The target was a tetracycline repressor-like C-terminal domain-containing protein from Actinomycetes. The site lay on its helices, where hydrophobic side chains mixed with charged and polar ones. All structures and outcomes here are model predictions, and none comes from an experiment.

Target sequence: MPRTAQQATTAEPTTAGPADLATQANALFAQAIAGPREQLGERLFRMSLTAWENPALRPQLLQKISSATTGEEGAAQLRDHFTALFVDRVGEVVPAPRLRLNAVVAQIVGLIMLRYVMRMEPIASVSVDELVDTFAPTVQRHLDAAQDLSGPDPTPSTPQIPGD

Starting nanobody (VHH): EVQLQASGGGLVQAGGSLRLSCAASRSTIGGFRNGWYRQAPGKQRELVASIYFDDFTYYPDSVKGRFAISRDNAENTVYLQMNSLKPEDTAVYYCNTLDFLFDSFWGQGTQVTVSS

Here is the predicted structure of the unmutated complex.
């Protein structure tokens, strides 16, 4: 049995509960997938950075990254999340080969690791706008190549063992 | 802490129908994605239906056209309508909620047995 969600941490003074944070995150994702395909890469990067710049979310997101490096269950949970967001759901609005969608995930994850985990300069300190300007064109190129005649190829999430 | 309760399994003859329910103990059914998975003995668990927060649904080819997922946010419940059941659909069925913050919650399984 997977671990239950522990949105409450030791420093939770707010009226914003897990449902409120999830609603905000869903709204950001909805905004990212709405609108012209020509700026989808920019919106996906901005959505990701908005979530990671949020001090109420960042500690929980860091915990999930840490769990992914320490065991197969954590790795599978993170894989299932990125697959659901950027492969399955984005793949329905942009018909792209899965490897191209994986390339988008690789860029986002790489940025996250350099900025928030390793704190590598200058990535760790430059503005979000500058990061988006720098990285979005490469992501958009992968998405634009996916606008050929190929349709999306949906992939079911890989099953995990039931939590004990 | 979110608890998911799956129910509605049972024994049914091939060609029959069943409706599974997955009730959440708290208002979390409106997370990023709700899903139904199944696992037959000796096989890997596989996804059979998903519904996203914006009502987009997905089904693999093996069940497309026979299974329908739906959600009632007021009741915190996700449903799986299974029609035209085949012996190959025999499995333990699990429900799952995935939120945008990478938290994954699983329900207890419910057995579905389809006799030929």
């Amino acid at each position: 049995m997977p671990r239950t969600a522990q949105q409450a941490t030791t420093a939770e003074p707010t009226t914003a509960g897990p449902a409120d944070l999830a609603t905000q995150a869903n709204a950001l994702f909805a905004q990212a997938i709405a609108g012209p395909r020509e700026q989808l890469g920019e919106r996906l990067f901005r959505m990701s950075l908005t979530a990671w710049e949020n001090p109420a979310l960042r500690p929980q997101l860091l915990q999930k990254i840490s769990s992914a490096t320490t065991g197969e269950e954590g790795a599978a949970q993170l894989r299932d999340h990125f697959t659901a967001l950027f492969v399955d759901r984005v793949g329905e609005v942009v018909p792209a080969p899965r490897l191209r969608l994986n390339a988008v995930v690789a860029q986002i994850v790489g940025l996250i690791m350099l900025r928030y985990v390793m704190r590598m300069e200058p990535i760790a300190s430059v503005s979000v706008d500058e990061l988006v300007d720098t990285f979005a064109p490469t992501v958009q190129r992968h998405l634009d190549a996916a606008q050929d005649l190929s349709g999306p190829d949906p992939t079911p999430s890989t099953p995990q063992i039931p939590g004990d | 802490e979110v608890q998911l309760q799956a129910s509605g399994g049972g024994l049914v003859q091939a060609g029959g129908s069943l409706r599974l329910s997955c009730a959440a103990s708290r208002s979390t059914i409106g997370g990023f994605r709700n899903g139904w998975y199944r696992q037959a003995p000796g096989k890997q668990r596989e996804l059979v239906a998903s519904i996203y927060f914006d009502d987009f649904t997905y089904y693999p080819d093996s069940v497309k056209g026979r299974f329908a997922i739906s959600r009632d946010n007021a009741e915190n419940t996700v449903y799986l309508q299974m029609n035209s059941l085949k012996p190959e659909d025999t499995a333990v069925y699990y429900c799952n909620t995935l939120d945008f913050l990478f938290d994954s919650f699983w329900g207890q399984g419910t057995q579905v047995t389809v006799s030929s």

Numbering runs sequentially along each chain, not by an antibody scheme. Initially, the binder's Phe32 (CDR1), Phe53 (CDR2) and Phe100 (CDR3) lay around the target's Phe29 and Leu85. Binder Phe102 packed near target His81, and binder Asp54 and Asp103 formed salt bridges with target Arg89 and Lys64. Each candidate was compared with the parent sequence, the best design up to that point.

## Candidate 1

Tyr52Met in CDR2 with Asp103Tyr in CDR3 ranked far worse. Tyr52 had packed against target Arg89, and Asp103 had paired with Lys64. The candidate had no reliable pose, so neither new contacts nor blame could be assigned.

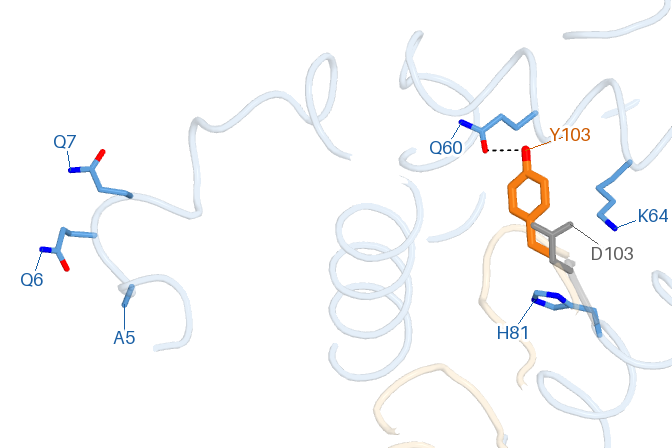
Asp103Tyr near target Gln60, Lys64 and His81, with the old side chain gray, the new one orange and target residues blue. The close-ups each come from a single predicted structure, whose polar contacts are dashed; the text goes by what most predictions agree on, which may be fewer bonds.

## Candidate 2

Leu101Phe in CDR3 ranked better and became the parent sequence. Leucine had only grazed the target, whereas phenylalanine packed against its Leu21, Ala22, Ala25 and Leu57, probably filling that hydrophobic patch more fully. The pose shifted, and binder Arg33 and Tyr37 gained polar contacts with target Asp80.

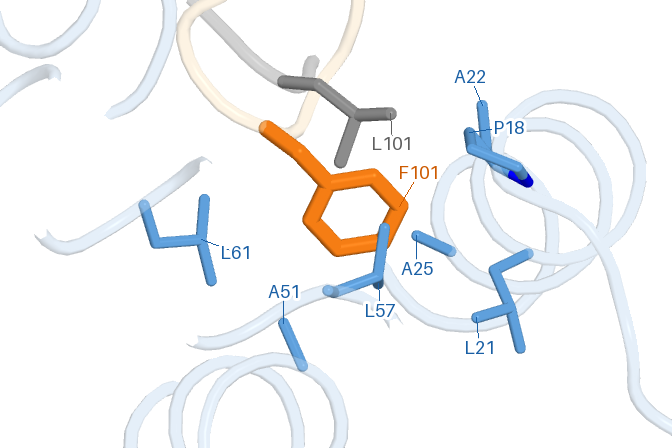
Leu101Phe with target Leu21, Ala22, Ala25 and Leu57.

## Candidate 3

Phe32Trp in CDR1 was predicted to be severely damaging. Phenylalanine had rested on target Phe29, Ala84 and Leu85, but with tryptophan no convincing complex emerged. The larger ring may not have fitted there.

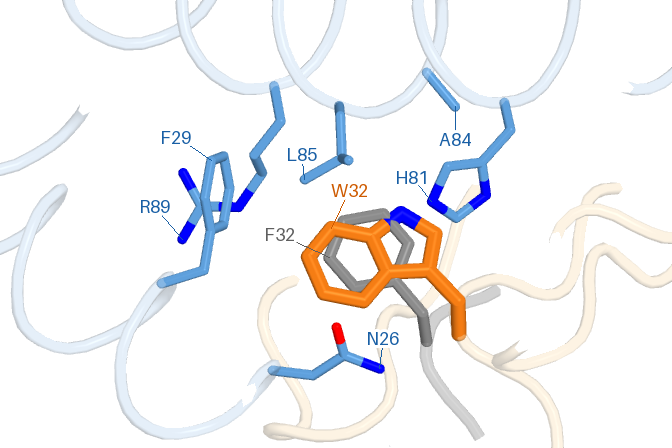
Phe32Trp with target Phe29, Ala84 and Leu85.

## Candidate 4

Phe32Gln with Phe102Glu in CDR3 ranked worse. Gln32 kept target Leu85 and hydrogen-bonded to His81, but left Phe29 and Ala84. Phe102 had packed against target Leu61, Lys64, Leu78, His81 and Phe82, while glutamate made no lasting contact in the shifted pose. Lost hydrophobic packing at either position could explain the decline.

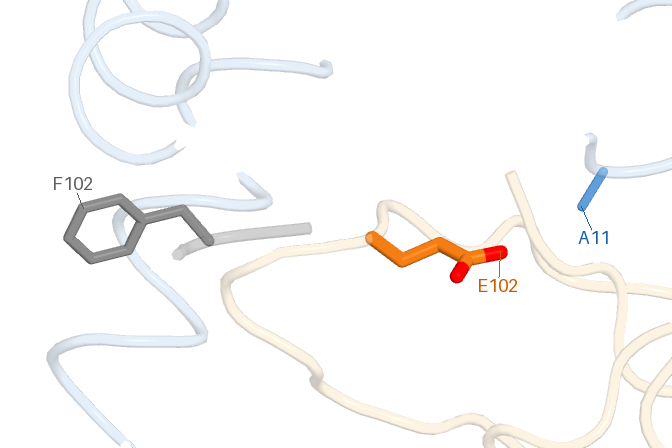
Phe102Glu near target Ala11, with the old binder laid onto the new pose.

## Candidate 5

Combining Phe32Lys with Phe100Glu ranked far worse and left the pose uncertain. Both rings had touched target Phe29 and Leu85, and Phe100 had also reached Ala25 and Met47. Charges probably suited this nonpolar surface poorly.

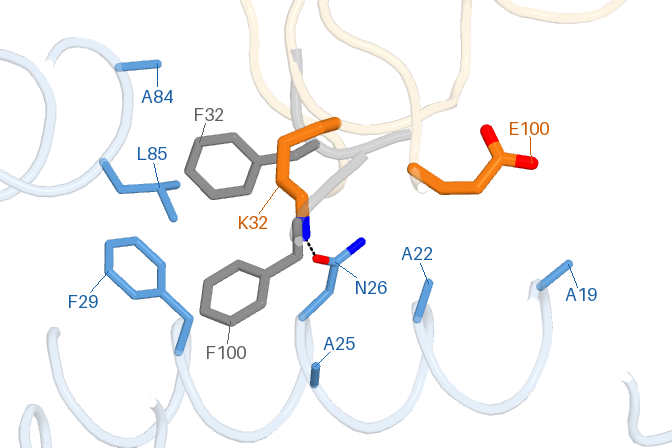
Phe32Lys and Phe100Glu with target Ala25, Phe29 and Leu85.

## Candidate 6

The CDR2 pair Tyr52Thr and Phe53Lys was predicted to be highly damaging. Tyr52 had packed on target Ala84 and Arg89 and hydrogen-bonded to Asp88, while Phe53 had covered Asn26, Phe29 and Ala30. With both rings gone, the binder could not be placed reliably.

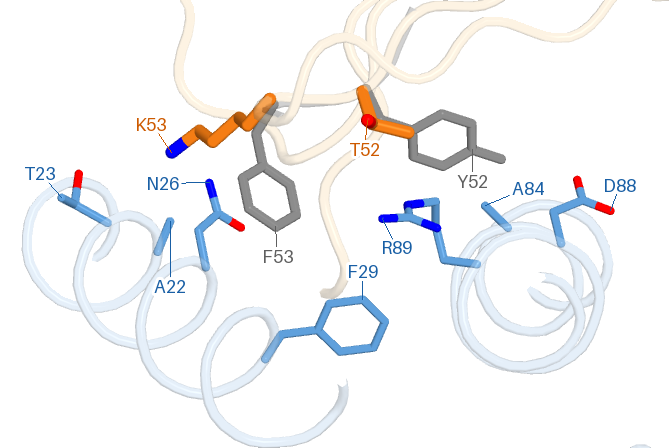
Tyr52Thr and Phe53Lys near target Asn26, Phe29, Ala84 and Arg89, with the variant laid onto the earlier design's pose.

## Candidate 7

Arg33Gly in CDR1 with Phe102Val ranked far worse. Glycine gave up the salt bridge to target Asp80, and valine merely brushed Lys64 where phenylalanine had packed broadly. The pose moved, and binder Tyr37 also lost Asp80. Either shortened side chain could have been responsible.

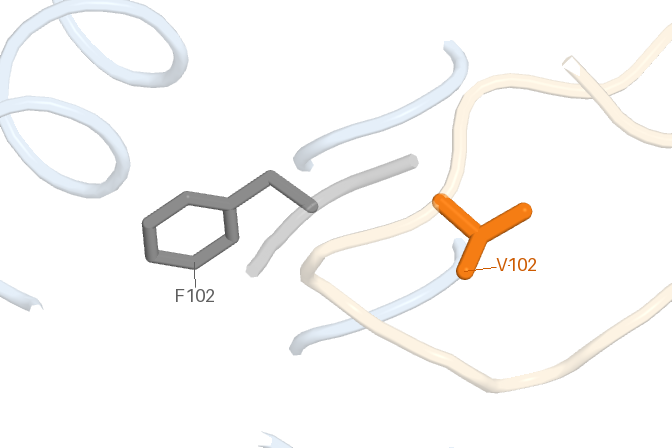
Phe102Val, with the old binder laid onto the new pose and no target residue close enough to draw.

## Candidate 8

Ser104Lys in CDR3 ranked worse. Serine had touched target Gln77, whereas lysine formed a salt bridge with Asp80. However, the pose shifted and binder Arg33 and Tyr37 both lost that aspartate, suggesting that the new pairing displaced more than it added.

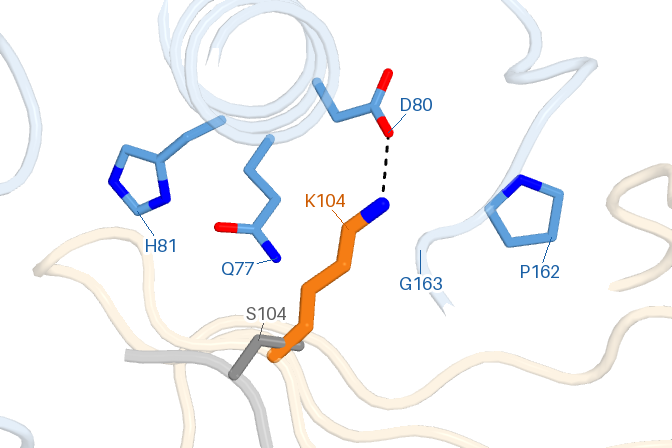
Ser104Lys with target Gln77, Asp80 and His81.

## Candidate 9

Gly30Asn in CDR1 with Tyr52Phe was predicted to be advantageous, and both were carried forward. Gly30 had grazed target Asn26, and asparagine made no stable contact. Phe52 kept the packing on target Ala84 and Arg89 without the hydrogen bond to Asp88, which binder Tyr58 now touched in a shifted pose. The hydroxyl appeared dispensable, but the contacts did not clearly explain the gain.

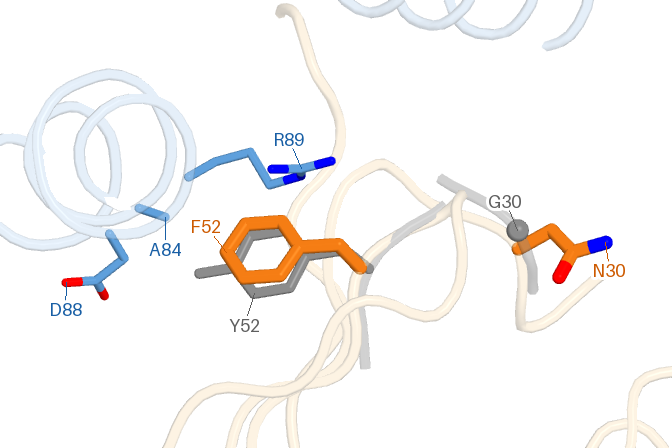
Tyr52Phe and Gly30Asn, with target Ala84, Asp88 and Arg89.

## Candidate 10

Phe53Leu with Phe100Met ranked worse. As the pose shifted, Leu53 settled on target Ala22 and Asn26, and Met100 on Leu21, Ala22 and Leu57. Neither retained target Phe29, which both rings had touched, so hydrophobic character alone was apparently not enough for this pair.

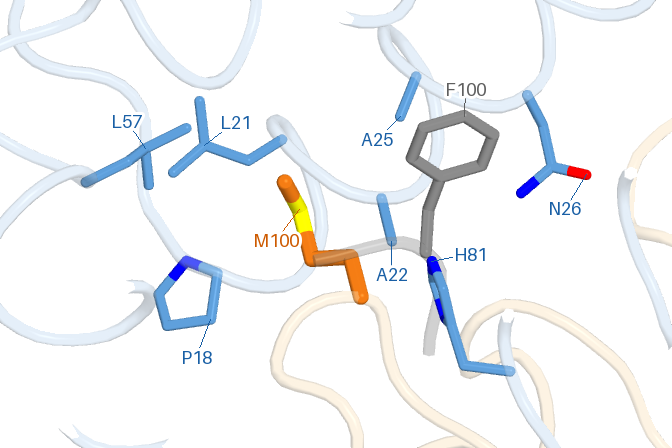
Phe100Met with target Leu21, Ala22 and Leu57.

## Candidate 11

Asp54Asn in CDR2 ranked far worse, with no dependable pose. Aspartate had formed a salt bridge with target Arg89. Because asparagine is similar in size but neutral, this single mutation pointed strongly to the negative charge.

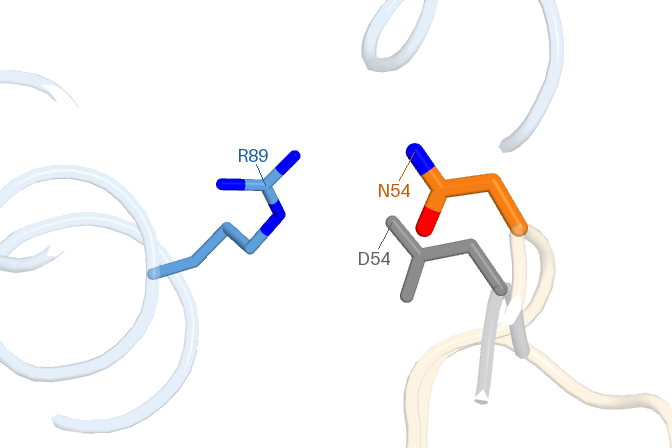
Asp54Asn with target Arg89.

## Candidate 12

Phe32Tyr with Phe56Lys in CDR2 was predicted to be damaging. Tyr32 kept target Phe29 and Leu85 but exchanged Ala84 for Asn26. Phe56 had packed on target Arg89 and Glu92, and lysine kept only Arg89. Like charges side by side may have been costly, as may the added hydroxyl.

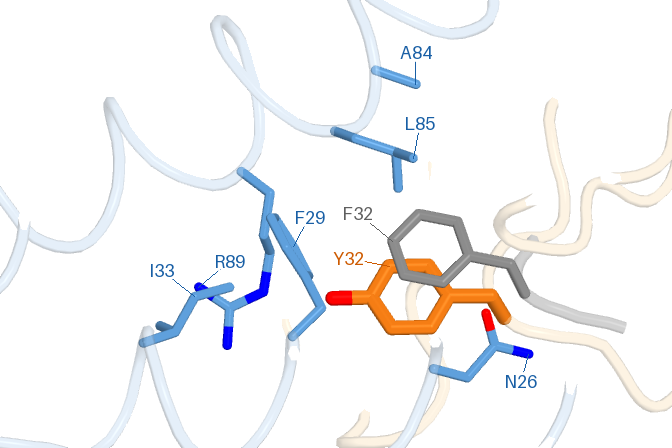
Phe32Tyr with target Asn26, Phe29 and Leu85.

## Candidate 13

Phe32Lys with Phe101Leu ranked far worse. Lys32 abandoned target Phe29, Ala84 and Leu85 and scarcely reached Asn26. In the shifted pose, Leu101 kept target Ala22, Ala25 and Leu57 but lost Leu21, Ala51 and a backbone hydrogen bond to Lys64. The lysine seemed the likelier cause, though it was not tested alone.

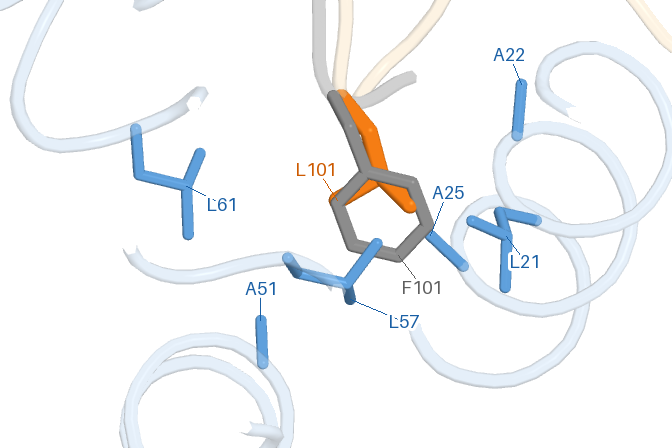
Phe101Leu with target Ala22, Ala25, Leu57 and Leu61.

## Candidate 14

Tyr58Lys in CDR2 with Asp103Asn ranked better, giving a new parent sequence. Tyrosine had only packed against target Asp88, while lysine added a salt bridge. Asp103 had by now only faint contact with target Lys64 and Gln77, and Asn103 made a backbone hydrogen bond to His81. The new charge pair plausibly helped, but the second mutation and a change of pose came with it.

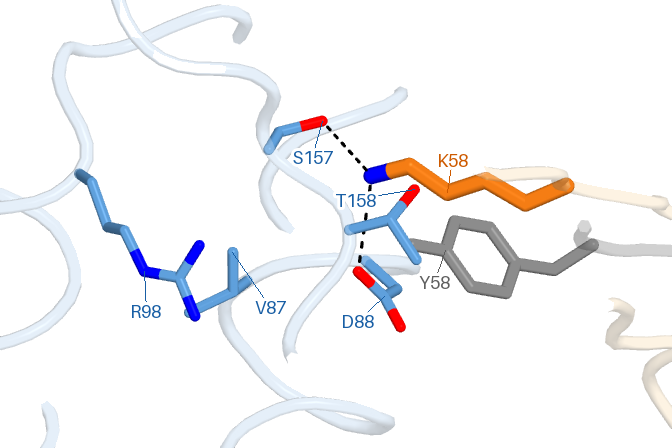
Tyr58Lys with target Val87, Asp88 and Arg98.

## Candidate 15

Asp55Phe in CDR2 with Leu98Tyr in CDR3 was predicted to be very damaging and gave no trustworthy pose. Asp55 had made no persistent contact, while Leu98 had sat against target Asp80, His81 and Ala84. Tyrosine may have crowded that spot, although an effect of Phe55 on its loop could not be excluded.

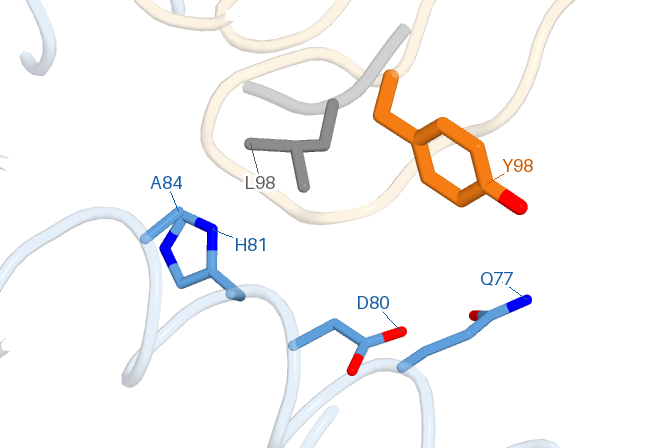
Leu98Tyr with target Asp80, His81 and Ala84.

## Candidate 16

Leu98Val alone ranked worse. Valine kept target His81 but lost Asp80 and Ala84, and a new salt bridge from binder Lys58 to target Glu92 did not compensate. Leucine's size and shape appeared to suit this position.

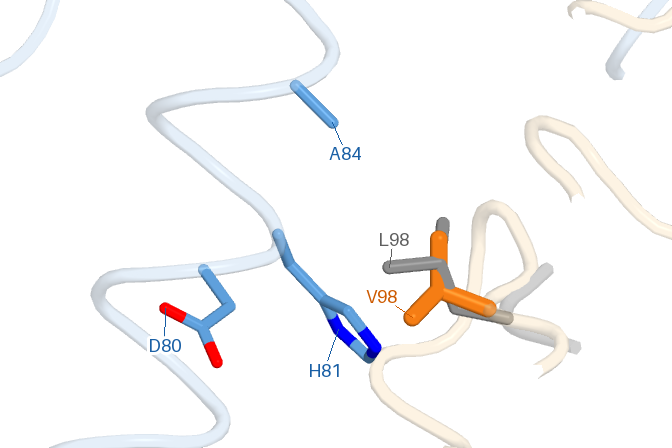
Leu98Val with target Asp80, His81 and Ala84.

## Candidate 17

Phe101Leu with Ser104Thr was predicted to be tolerated, ranking about level, and the parent sequence stayed. Leu101 kept only target Leu57 from the ring's broad patch. Thr104 added a hydrogen bond to target Gln77, and in the shifted pose binder Asn103 gained one to Lys64. These may have offset the lost packing.

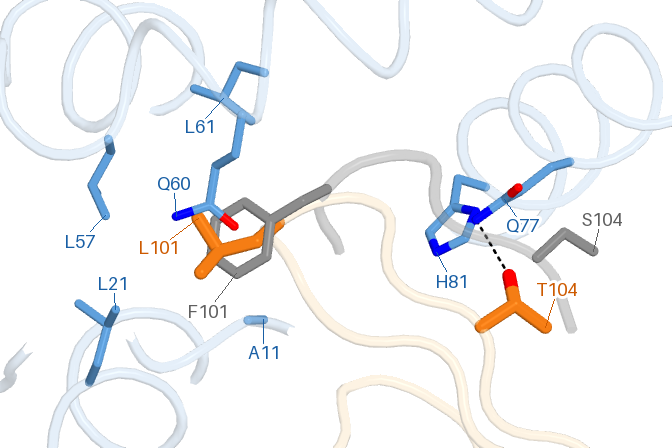
Phe101Leu and Ser104Thr with target Leu21, Leu57, Leu61 and Gln77.

## Candidate 18

Phe32Leu with Phe100Tyr ranked better, and both were kept. Leu32 retained target Phe29 and Leu85, trading Ala84 and Arg89 for His81. Tyr100 kept target Ala25 and Phe29, left Met47 and Leu85, and gained Ala22 and a hydrogen bond to Asn26. The pose shifted, extending binder Phe53 onto target Ile33, Leu85 and Arg89. The smaller leucine may have made room for this, but neither mutation was isolated.

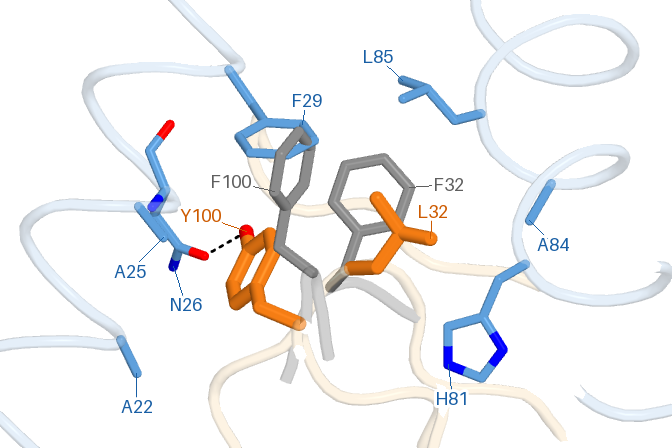
Phe100Tyr and Phe32Leu with target Ala25, Asn26, Phe29, His81 and Leu85.

## Overall design

Candidate 18 was the best design, ranking far better than the start with a confidently predicted interface. It carried Gly30Asn, Phe32Leu, Tyr52Phe, Tyr58Lys, Phe100Tyr, Leu101Phe and Asp103Asn.

Final sequence: EVQLQASGGGLVQAGGSLRLSCAASRSTINGLRNGWYRQAPGKQRELVASIFFDDFTKYPDSVKGRFAISRDNAENTVYLQMNSLKPEDTAVYYCNTLDYFFNSFWGQGTQVTVSS

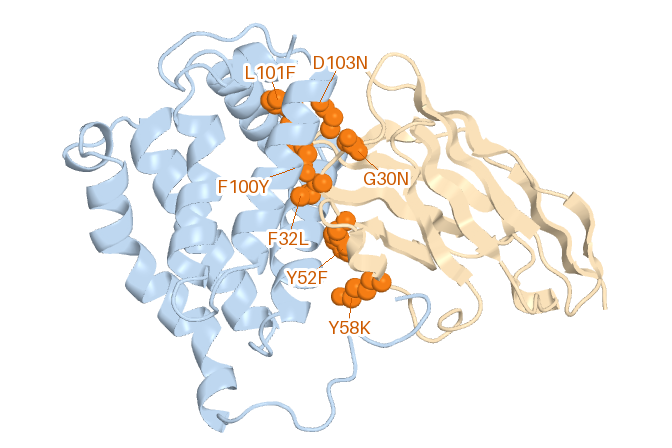
The whole final complex, with the target pale blue, the binder pale orange and side chains that differ from the start as orange spheres.

The predictions favored nonpolar packing around target Phe29 and Leu85, supplied by leucine or phenylalanine at binder position 32 and aromatic rings at 53 and 100. In CDR3, they favored Leu98 against target Asp80 and His81, and Phe102 against target Leu61, Leu78 and Phe82. Phenylalanine at binder position 101, near target Leu57, was preferred, although leucine was tolerated alongside Thr104.

In CDR2, they favored complementary charges: binder Asp54 facing target Arg89 and, less certainly, binder Lys58 facing target Asp88 and Glu92. Binder Phe52 and Phe56 also packed on that arginine.

The clearest binder mutations to avoid, each tested alone, were Phe32Trp and Asp54Asn, followed by Leu98Val and Ser104Lys. Paired mutations also argued against charged side chains at binder positions 32, 53, 100 and 102, and against removing rings at 52 or 102.